The site on BamE, an outer membrane protein assembly factor, poses a problem of mixed chemistry. Its strands and loops expose methionines and aromatic rings alongside acidic side chains, so a binder has to cover greasy surface without stranding charged groups away from water. Each effect on binding described here comes from calculations on modelled structures, not from experiment.

The target sequence is: MKHRIFVFIFLLSSLIAKSQTSNIMTSSEFEGIKINTTTLADLKKTKGKQSAVEKLLGPAASFSMNETETYYYFTFNGLKVDFSTMGSKPFVESFEINSNASSITIKGATVTIGDNISKLGKIVFSLGRNGAKSILFTECEDCDAFINIEFDQAANTITKISYMDMS

The starting design, an 85-residue minibinder that meets the target mainly through helices 1 and 3, is: NDEEEEELRILMIKFRRMLRRLLGFDPDDADDDDDDDDEDGRRRRYLLRAYRAMRQVKAEGGSAEEFRARSRRYIINYLLGNDDQ

A model of the two together, with the target as the first chain:
């Protein structure tokens, strides 16, 4: 009786430990993610310089910097991009796609706001406390940079696409 | 050491900026009497709690890896909707 209960608890712990919460990509795949027609790698190479960024993404609707010129803020149609030059050098600190005027390409699948998540192909969901589903793409489970795709749980349509580099 | 302390200072600045983007305002300017009871209010209060917690981690002189791991957990929990604590 007691050994069967112990084995059952151990098996449940094993099942929980096998749950995967993010879609793991190789470095080449992650750096090859495209915002519109621009790869993340090429966007990083601009180092946030306004003319270089605008050559890749088109003219910004707005551009500004903080007083020390260590943070650069760009707004485009359906896209916000923030660069940082502080610390250990993630030059793209974040971006957000918030309308269908901009799109993302992940491993050959191009999606935007309003698209069904099925266009991403086979994906793994991250589950929240209330069973809400999210989609995360990253290079490793504990990596500091990730793509988050938010979607309407009932319609499975994309509502926001964001990137953060917390390194 | 001075290098770790400087790295923590930079990480805290980056975290504050990320929270500003998510909140729409600087967390240093937050009023503790935000009393919205809806989901948006709960989500803002979660991020403000995260901000205060990470300020404490910096003040205690934790490692940069510890700071990144904890701040990342706060942001992921927020994105997953695990922000009702």
């Amino acid at each position: 009786m007691k050994h069967r209960i112990f084995v059952f608890i151990f098996l449940l712990s094993s099942l929980i430990a096998k749950s995967q919460t993010s879609n793991i990509m190789t470095s080449s795949e992650f750096e090859g993610i495209k915002i519109n027609t621009t790869t993340l790698a090429d966007l990083k190479k601009t180092k946030g310089k306004q003319s270089a960024v605008e050559k890749l993404l088109g003219p910004a609707a707005s551009f500004s910097m903080n007083e020390t010129e260590t943070y650069y803020y760009f707004t485009f149609n359906g896209l916000k991009v923030d660069f940082s030059t502080m610390g250990s050098k993630p030059f793209v600190e974040s971006f957000e796609i918030n309308s269908n005027a901009s799109s993302i390409t992940i491993k050959g699948a191009t999606v935007t706001i309003g698209d069904n998540i099925s266009k991403l192909g086979k994906i793994v969901f991250s589950l929240g406390r209330n069973g809400a589903k999210s989609i995360l793409f990253t290079e490793c489970e504990d990596c500091d940079a990730f793509i988050n795709i938010e979607f309407d749980q009932a319609a499975n349509t994309i509502t926001k696409i964001s990137y953060m580099d917390m390194s | 050491n001075d290098e770790e302390e400087e790295e923590l200072r930079i990480l805290m600045i980056k975290f504050r900026r990320m929270l500003r983007r998510l909140l729409g305002f600087d967390p240093d300017d937050a009023d503790d009497d935000d009393d919205d009871d809806d989901e948006d209010g709960r989500r803002r209060r979660y991020l403000l709690r995260a901000y205060r917690a990470m300020r404490q981690v910096k003040a205690e002189g934790g490692s940069a890896e510890e700071f990144r791991a904890r701040s990342r957990r706060y942001i992921i929990n927020y994105l997953l909707g695990n922000d009702d604590q």

## Mutant 1: R68N

When it comes to R68N, predicted binding gets worse. The binder's Arg68, in helix 3, only grazes the target's Asp144 and Ser167, and asparagine is similarly marginal beside Asp144 and Met166. These contacts explain little, though losing positive charge near an acidic loop may matter.

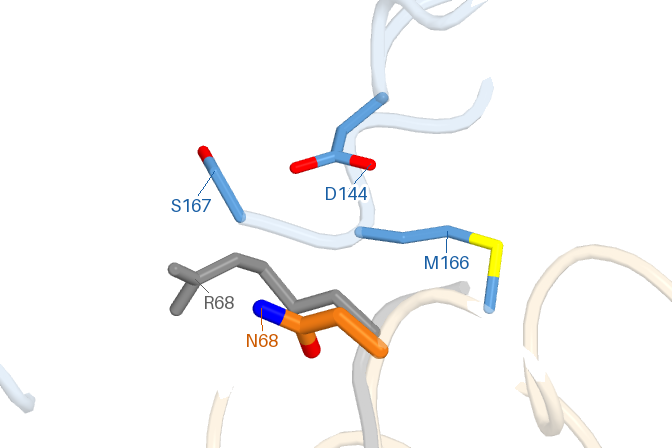
R68N beside target Asp144, Met166 and Ser167, with the old side chain gray, the new one orange and target residues blue. These views use one predicted model apiece and draw its polar contacts as dashes; the text counts only contacts that most of the models share.

## Mutant 2: L79A

The L79A variant is predicted to bind worse than the best design so far. Leu79, in the binder's helix 3, rests against the target's Phe146 and Asn148. Alanine stays in touch with Asn148 but no longer reaches the ring, suggesting that this spot needs more hydrocarbon than a methyl group supplies.

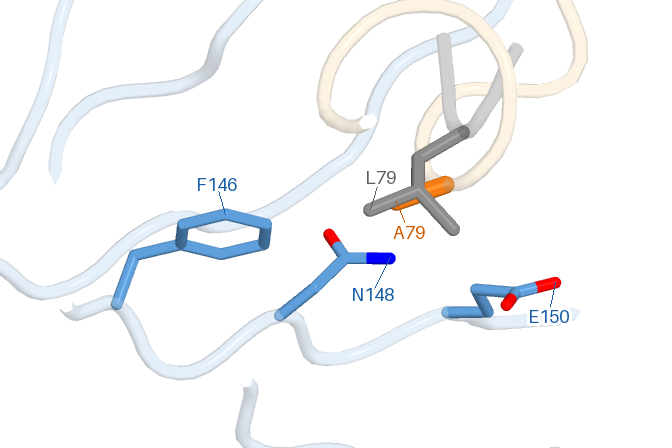
L79A with target Phe146 and Asn148.

## Mutant 3: K14F

Once K14F is introduced, the modelled binding weakens. Lys14, in the binder's helix 1, hydrogen-bonds to the target backbone at Met86 and Ser167. Phenylalanine lies against the target's Tyr71, Ser84, Met86 and Lys89, but its ring cannot donate those bonds, and the added packing apparently fails to compensate.

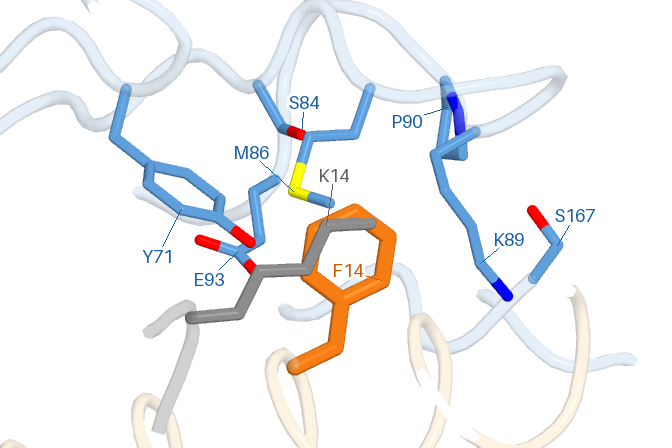
K14F with target Tyr71, Ser84, Met86, Lys89 and Ser167.

## Mutant 4: R72K+L79N

With R72K+L79N, computed binding declines. In helix 3, the binder's Lys72 preserves arginine's salt bridge to the target's Asp144 and its hydrogen bond to the Asp142 backbone. Binder Asn79 hydrogen-bonds to target Asn148 but gives up Phe146. That loss echoes L79A and is a plausible cause, although the replacements are not separated here.

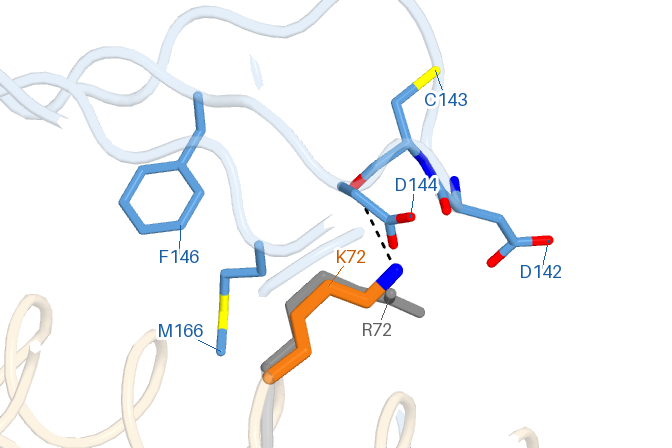
R72K with target Asp142, Cys143, Asp144 and Met166.

## Mutant 5: R9L+K14L

The R9L+K14L variant is expected to bind far worse than the best design so far. The binder's Arg9, in helix 1, has no stable target contact, while leucine at 14 cannot supply lysine's hydrogen bonds. The model finds no reliable placement for this mutant, so its contacts cannot assign the blame.

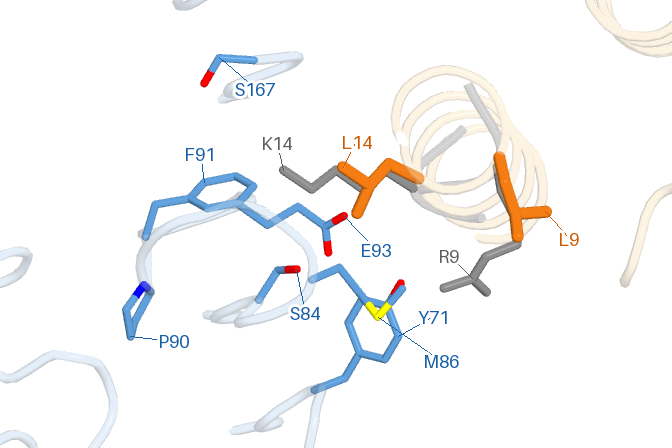
K14L and R9L with target Met86, Glu93 and Ser167.

## Mutant 6: R72M

Introducing R72M leaves predicted affinity about the same. The binder loses Arg72's salt bridge to target Asp144 and hydrogen bond to Asp142, while methionine settles against Asp144, Phe146 and Met166. Nonpolar contact seems able to substitute for charge pairing here.

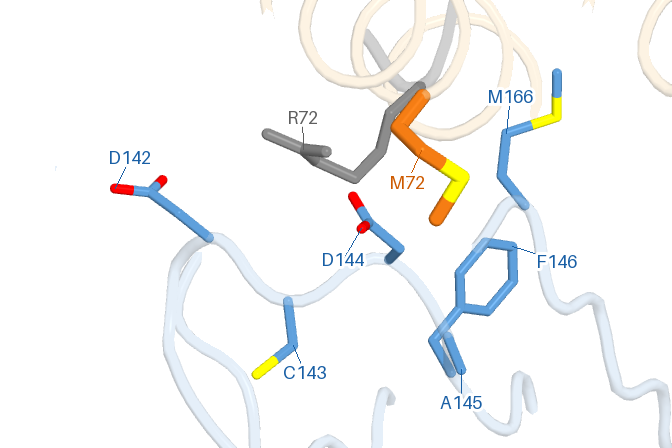
R72M with target Asp142, Asp144, Phe146 and Met166.

## Mutant 7: I75H

As for I75H, modelled binding stays roughly where it was. The binder's Ile75, in helix 3, touches the target's Met164 and Met166. Histidine keeps Met164 and exchanges Met166 for Phe146, apparently an even trade.

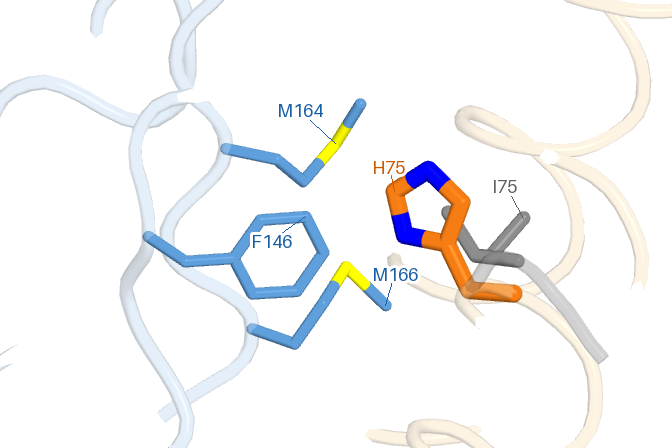
I75H with target Phe146, Met164 and Met166.

## Mutant 8: L79I

The L79I variant is predicted to bind better than the best design so far, and is carried forward. Isoleucine retains leucine's contacts with the target's Phe146 and Asn148, adds Leu136, and makes a backbone hydrogen bond to Ser134. The two side chains are isomers, so the gain probably reflects shape: branching nearer the backbone seems to suit this patch.

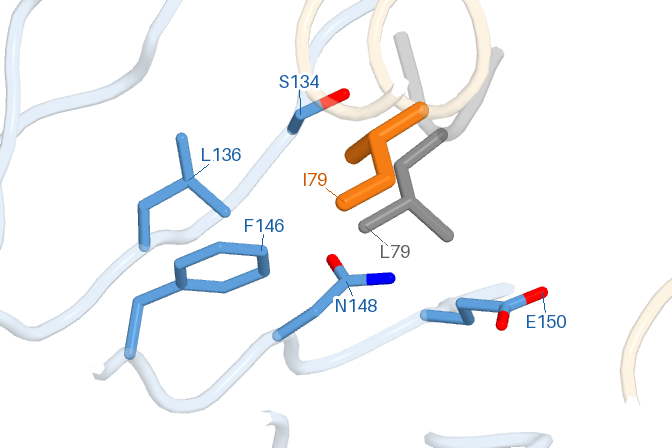
L79I with target Ser134, Leu136, Phe146 and Asn148.

## Mutant 9: K14R+N82A

Once K14R+N82A is introduced, the binder is predicted to bind more tightly, and both replacements are kept. Its Arg14 retains the hydrogen bond to the target's Ser167 backbone, adds one to the Asp165 backbone, forms a salt bridge with Glu93 and leans on Phe91. Ala82, in a binder loop, loses asparagine's hold on target Arg129. Arginine's broad, bond-donating tip is the likelier source of the gain, but neither change is tested alone.

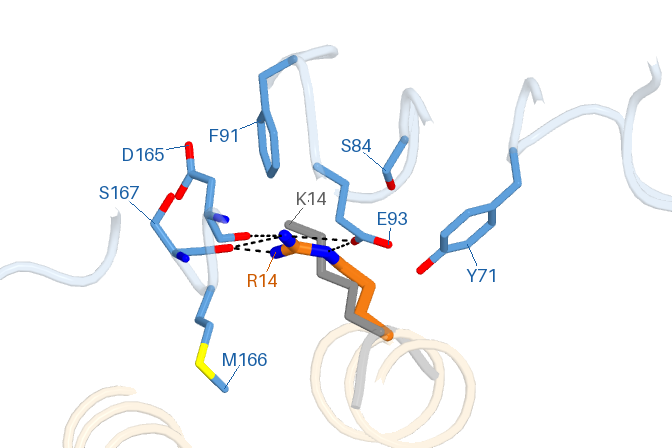
K14R with target Phe91, Glu93, Asp165 and Ser167.

## Mutant 10: I75V

Turning to I75V, computed binding is essentially unchanged. Valine is a carbon shorter than isoleucine yet still reaches the target's Met164 and Met166, so the extra carbon appears to contribute little.

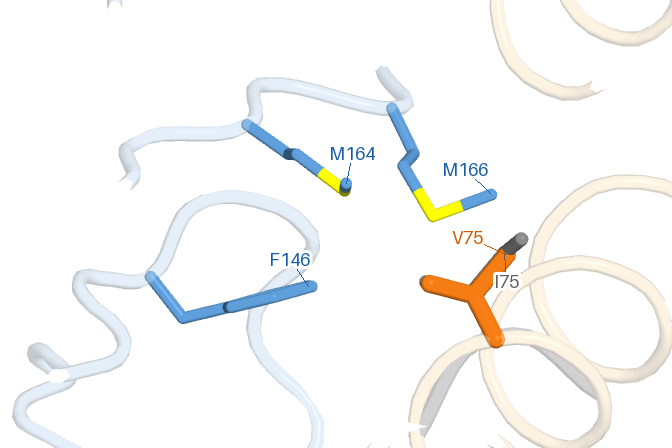
I75V with target Phe146, Met164 and Met166.

## Mutant 11: L80M

The L80M variant is modelled to bind about as well as the best design so far. The binder's Leu80, in helix 3, touches target Gln20, and methionine extends to Ser19, Ser126 and Gly128 too. Both share a main-chain hydrogen bond with target Arg129. The wider reach may add little because these neighbours offer scant hydrophobic surface.

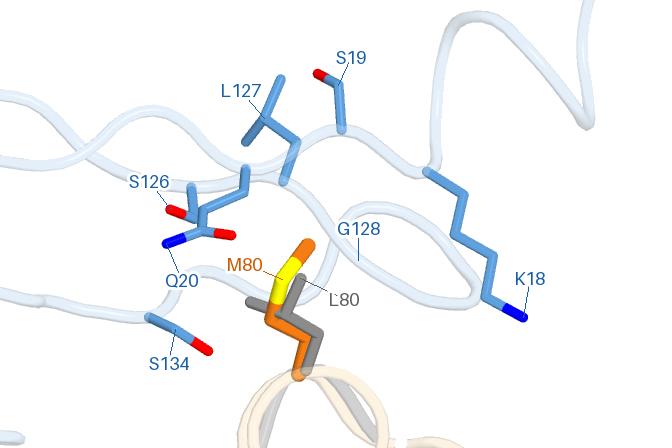
L80M with target Ser19, Gln20, Ser126 and Gly128.

## Mutant 12: R14K+R21W

With R14K+R21W in place, predicted binding becomes far weaker. Binder Lys14 bonds to the target backbone at Met86 and Ser167 but loses Glu93, Phe91 and Asp165. Further along helix 1, Trp21 lies across target Asp82, Ser94, Phe95 and Glu96, without arginine's salt bridge to Asp82. Both changes remove charge pairing with the acidic strands, so either could contribute.

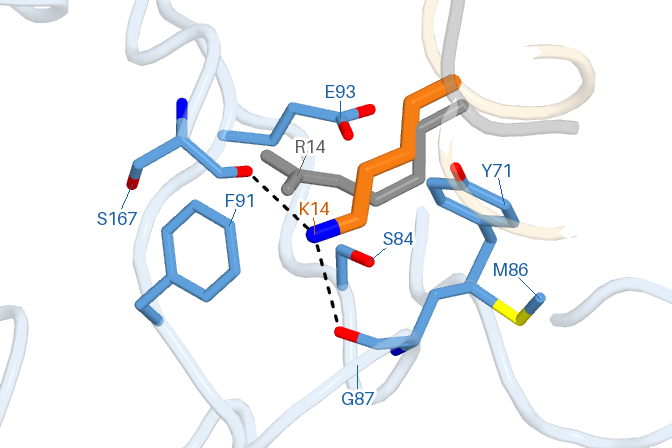
R14K with target Met86, Phe91, Glu93 and Ser167.

## Mutant 13: L11K

In the case of L11K, expected binding hardly moves. The binder's Leu11, in helix 1, only brushes the target's Met166 and Ser167, and lysine only brushes Ser167. This peripheral position probably leaves the new charge in water.

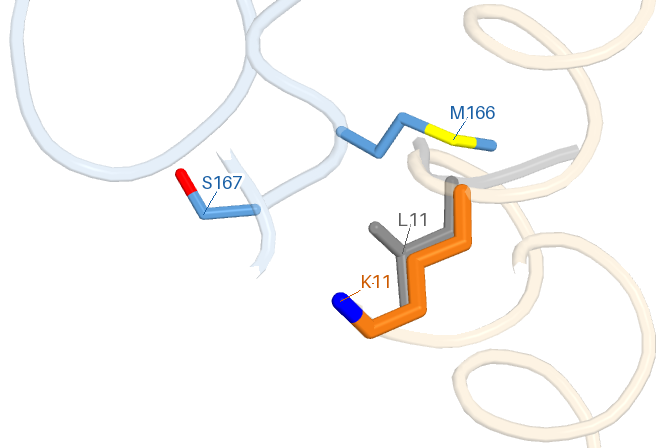
L11K with target Met166 and Ser167.

## Mutant 14: I75R+G81A

The I75R+G81A variant is predicted to bind far worse than the best design so far, and the model cannot place it with confidence. Arginine brings a long, charged side chain to a position facing the target's Met164 and Met166. Alanine may restrict the binder loop at Gly81, which sits lightly against target Arg129. Either explanation is tentative.

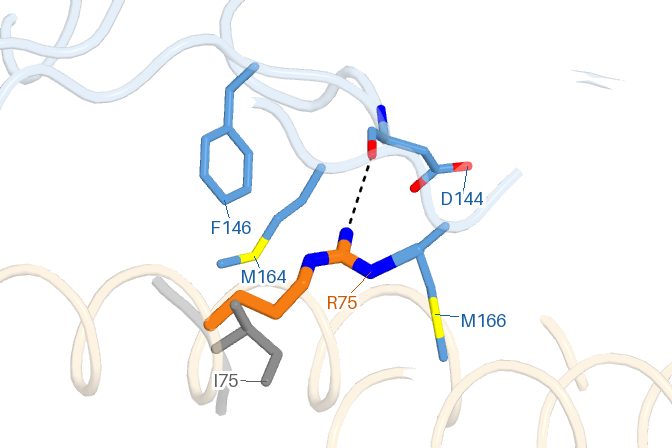
I75R with target Phe146, Met164 and Met166.

## Mutant 15: R14N+G81A

Once R14N+G81A is introduced, computed affinity falls sharply. The binder's short Asn14 hydrogen-bonds to target Tyr71 but loses arginine's links to Phe91, Glu93, Asp165 and Ser167. Binder Ala81 skims target Arg129, as glycine does. The losses at 14 offer a ready explanation, yet G81A now appears in two poor mutants and may share the blame.

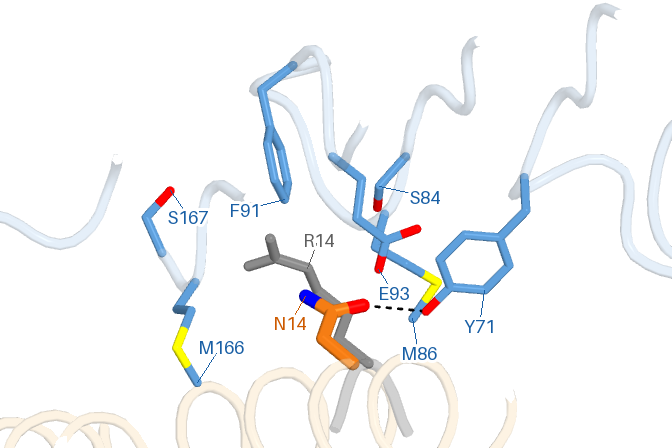
R14N with target Tyr71, Phe91, Glu93 and Ser167.

## Mutant 16: I10G

When it comes to I10G, predicted binding gets much worse. Ile10, in the binder's helix 1, covers the target loop at Met86 and Gly87, whereas glycine makes only a glancing contact with Tyr71. The likely cost is lost hydrophobic cover, perhaps compounded by glycine's tendency to loosen helices.

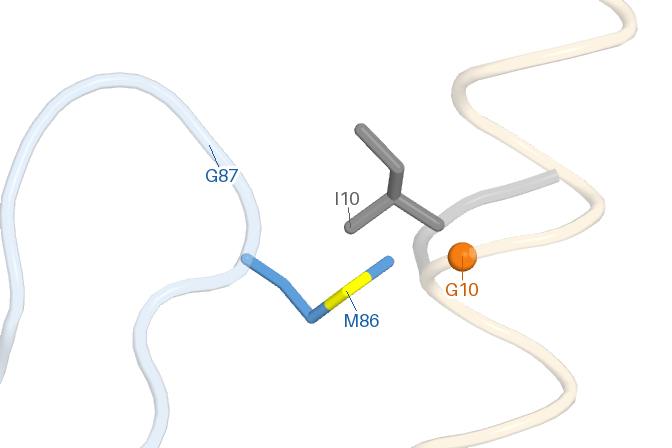
I10G with target Met86 and Gly87.

## Mutant 17: R17H

The R17H variant is predicted to bind better than the best design so far, and is kept. Arg17, in the binder's helix 1, lies against target Tyr71 and hydrogen-bonds to Tyr73. Histidine preserves both interactions, adds packing with Tyr73 and Asp82, and hydrogen-bonds to Glu93. A compact polar ring seems well matched to this mix of tyrosines and carboxylates.

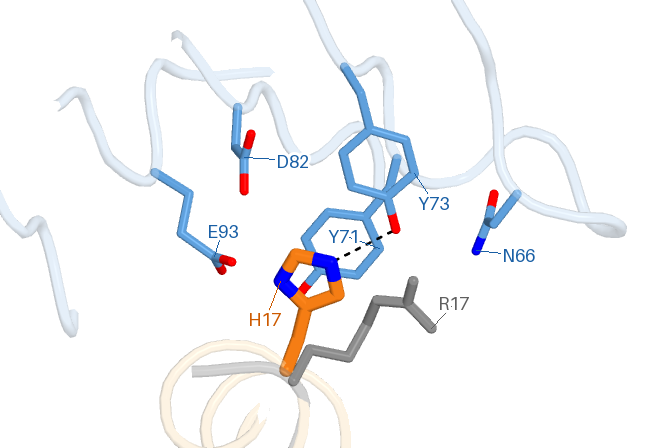
R17H with target Tyr71, Tyr73, Asp82 and Glu93.

## What the target wants

The best design overall carries K14R+R17H+L79I+N82A. It is predicted to bind far better than the start, with a confidently modelled interface.

Its sequence is: NDEEEEELRILMIRFRHMLRRLLGFDPDDADDDDDDDDEDGRRRRYLLRAYRAMRQVKAEGGSAEEFRARSRRYIINYILGADDQ

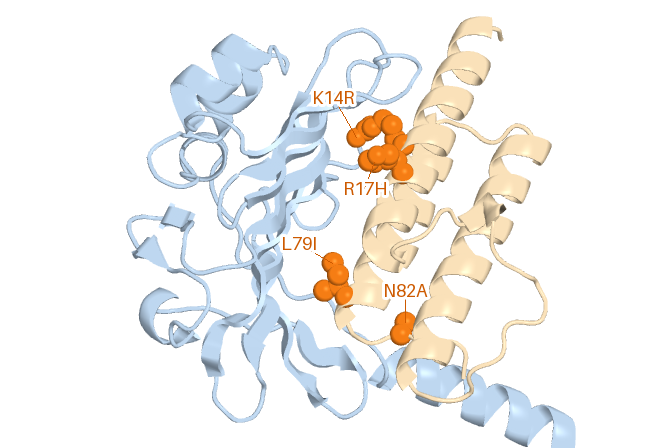
The final complex, with the target pale blue, the binder pale orange and side chains that differ from the start as orange spheres.

Along binder helix 1, the predictions favor hydrophobic bulk at 10 to cover the target's Met86, and histidine at 17 between the target's tyrosines and acids. They favor a long hydrogen-bond donor at binder position 14, most likely arginine, reaching target Glu93 and the backbone at Asp165 and Ser167. The binder's Arg21 pairs with target Asp82, though it also sits near the like-charged Lys80 and is never tested alone.

Along binder helix 3, they favor isoleucine at 79 against the target's Leu136 and Phe146, and arginine over asparagine at 68. Other binder positions are more forgiving: 72 accepts methionine, 75 valine or histidine, 80 methionine and, back in helix 1, 11 lysine.

The predictions argue against glycine at binder position 10, phenylalanine at 14 and alanine at 79. Leucine or asparagine at 14, tryptophan at 21, arginine at 75, asparagine at 79 and alanine at 81 also warrant caution, although each is seen only alongside another replacement.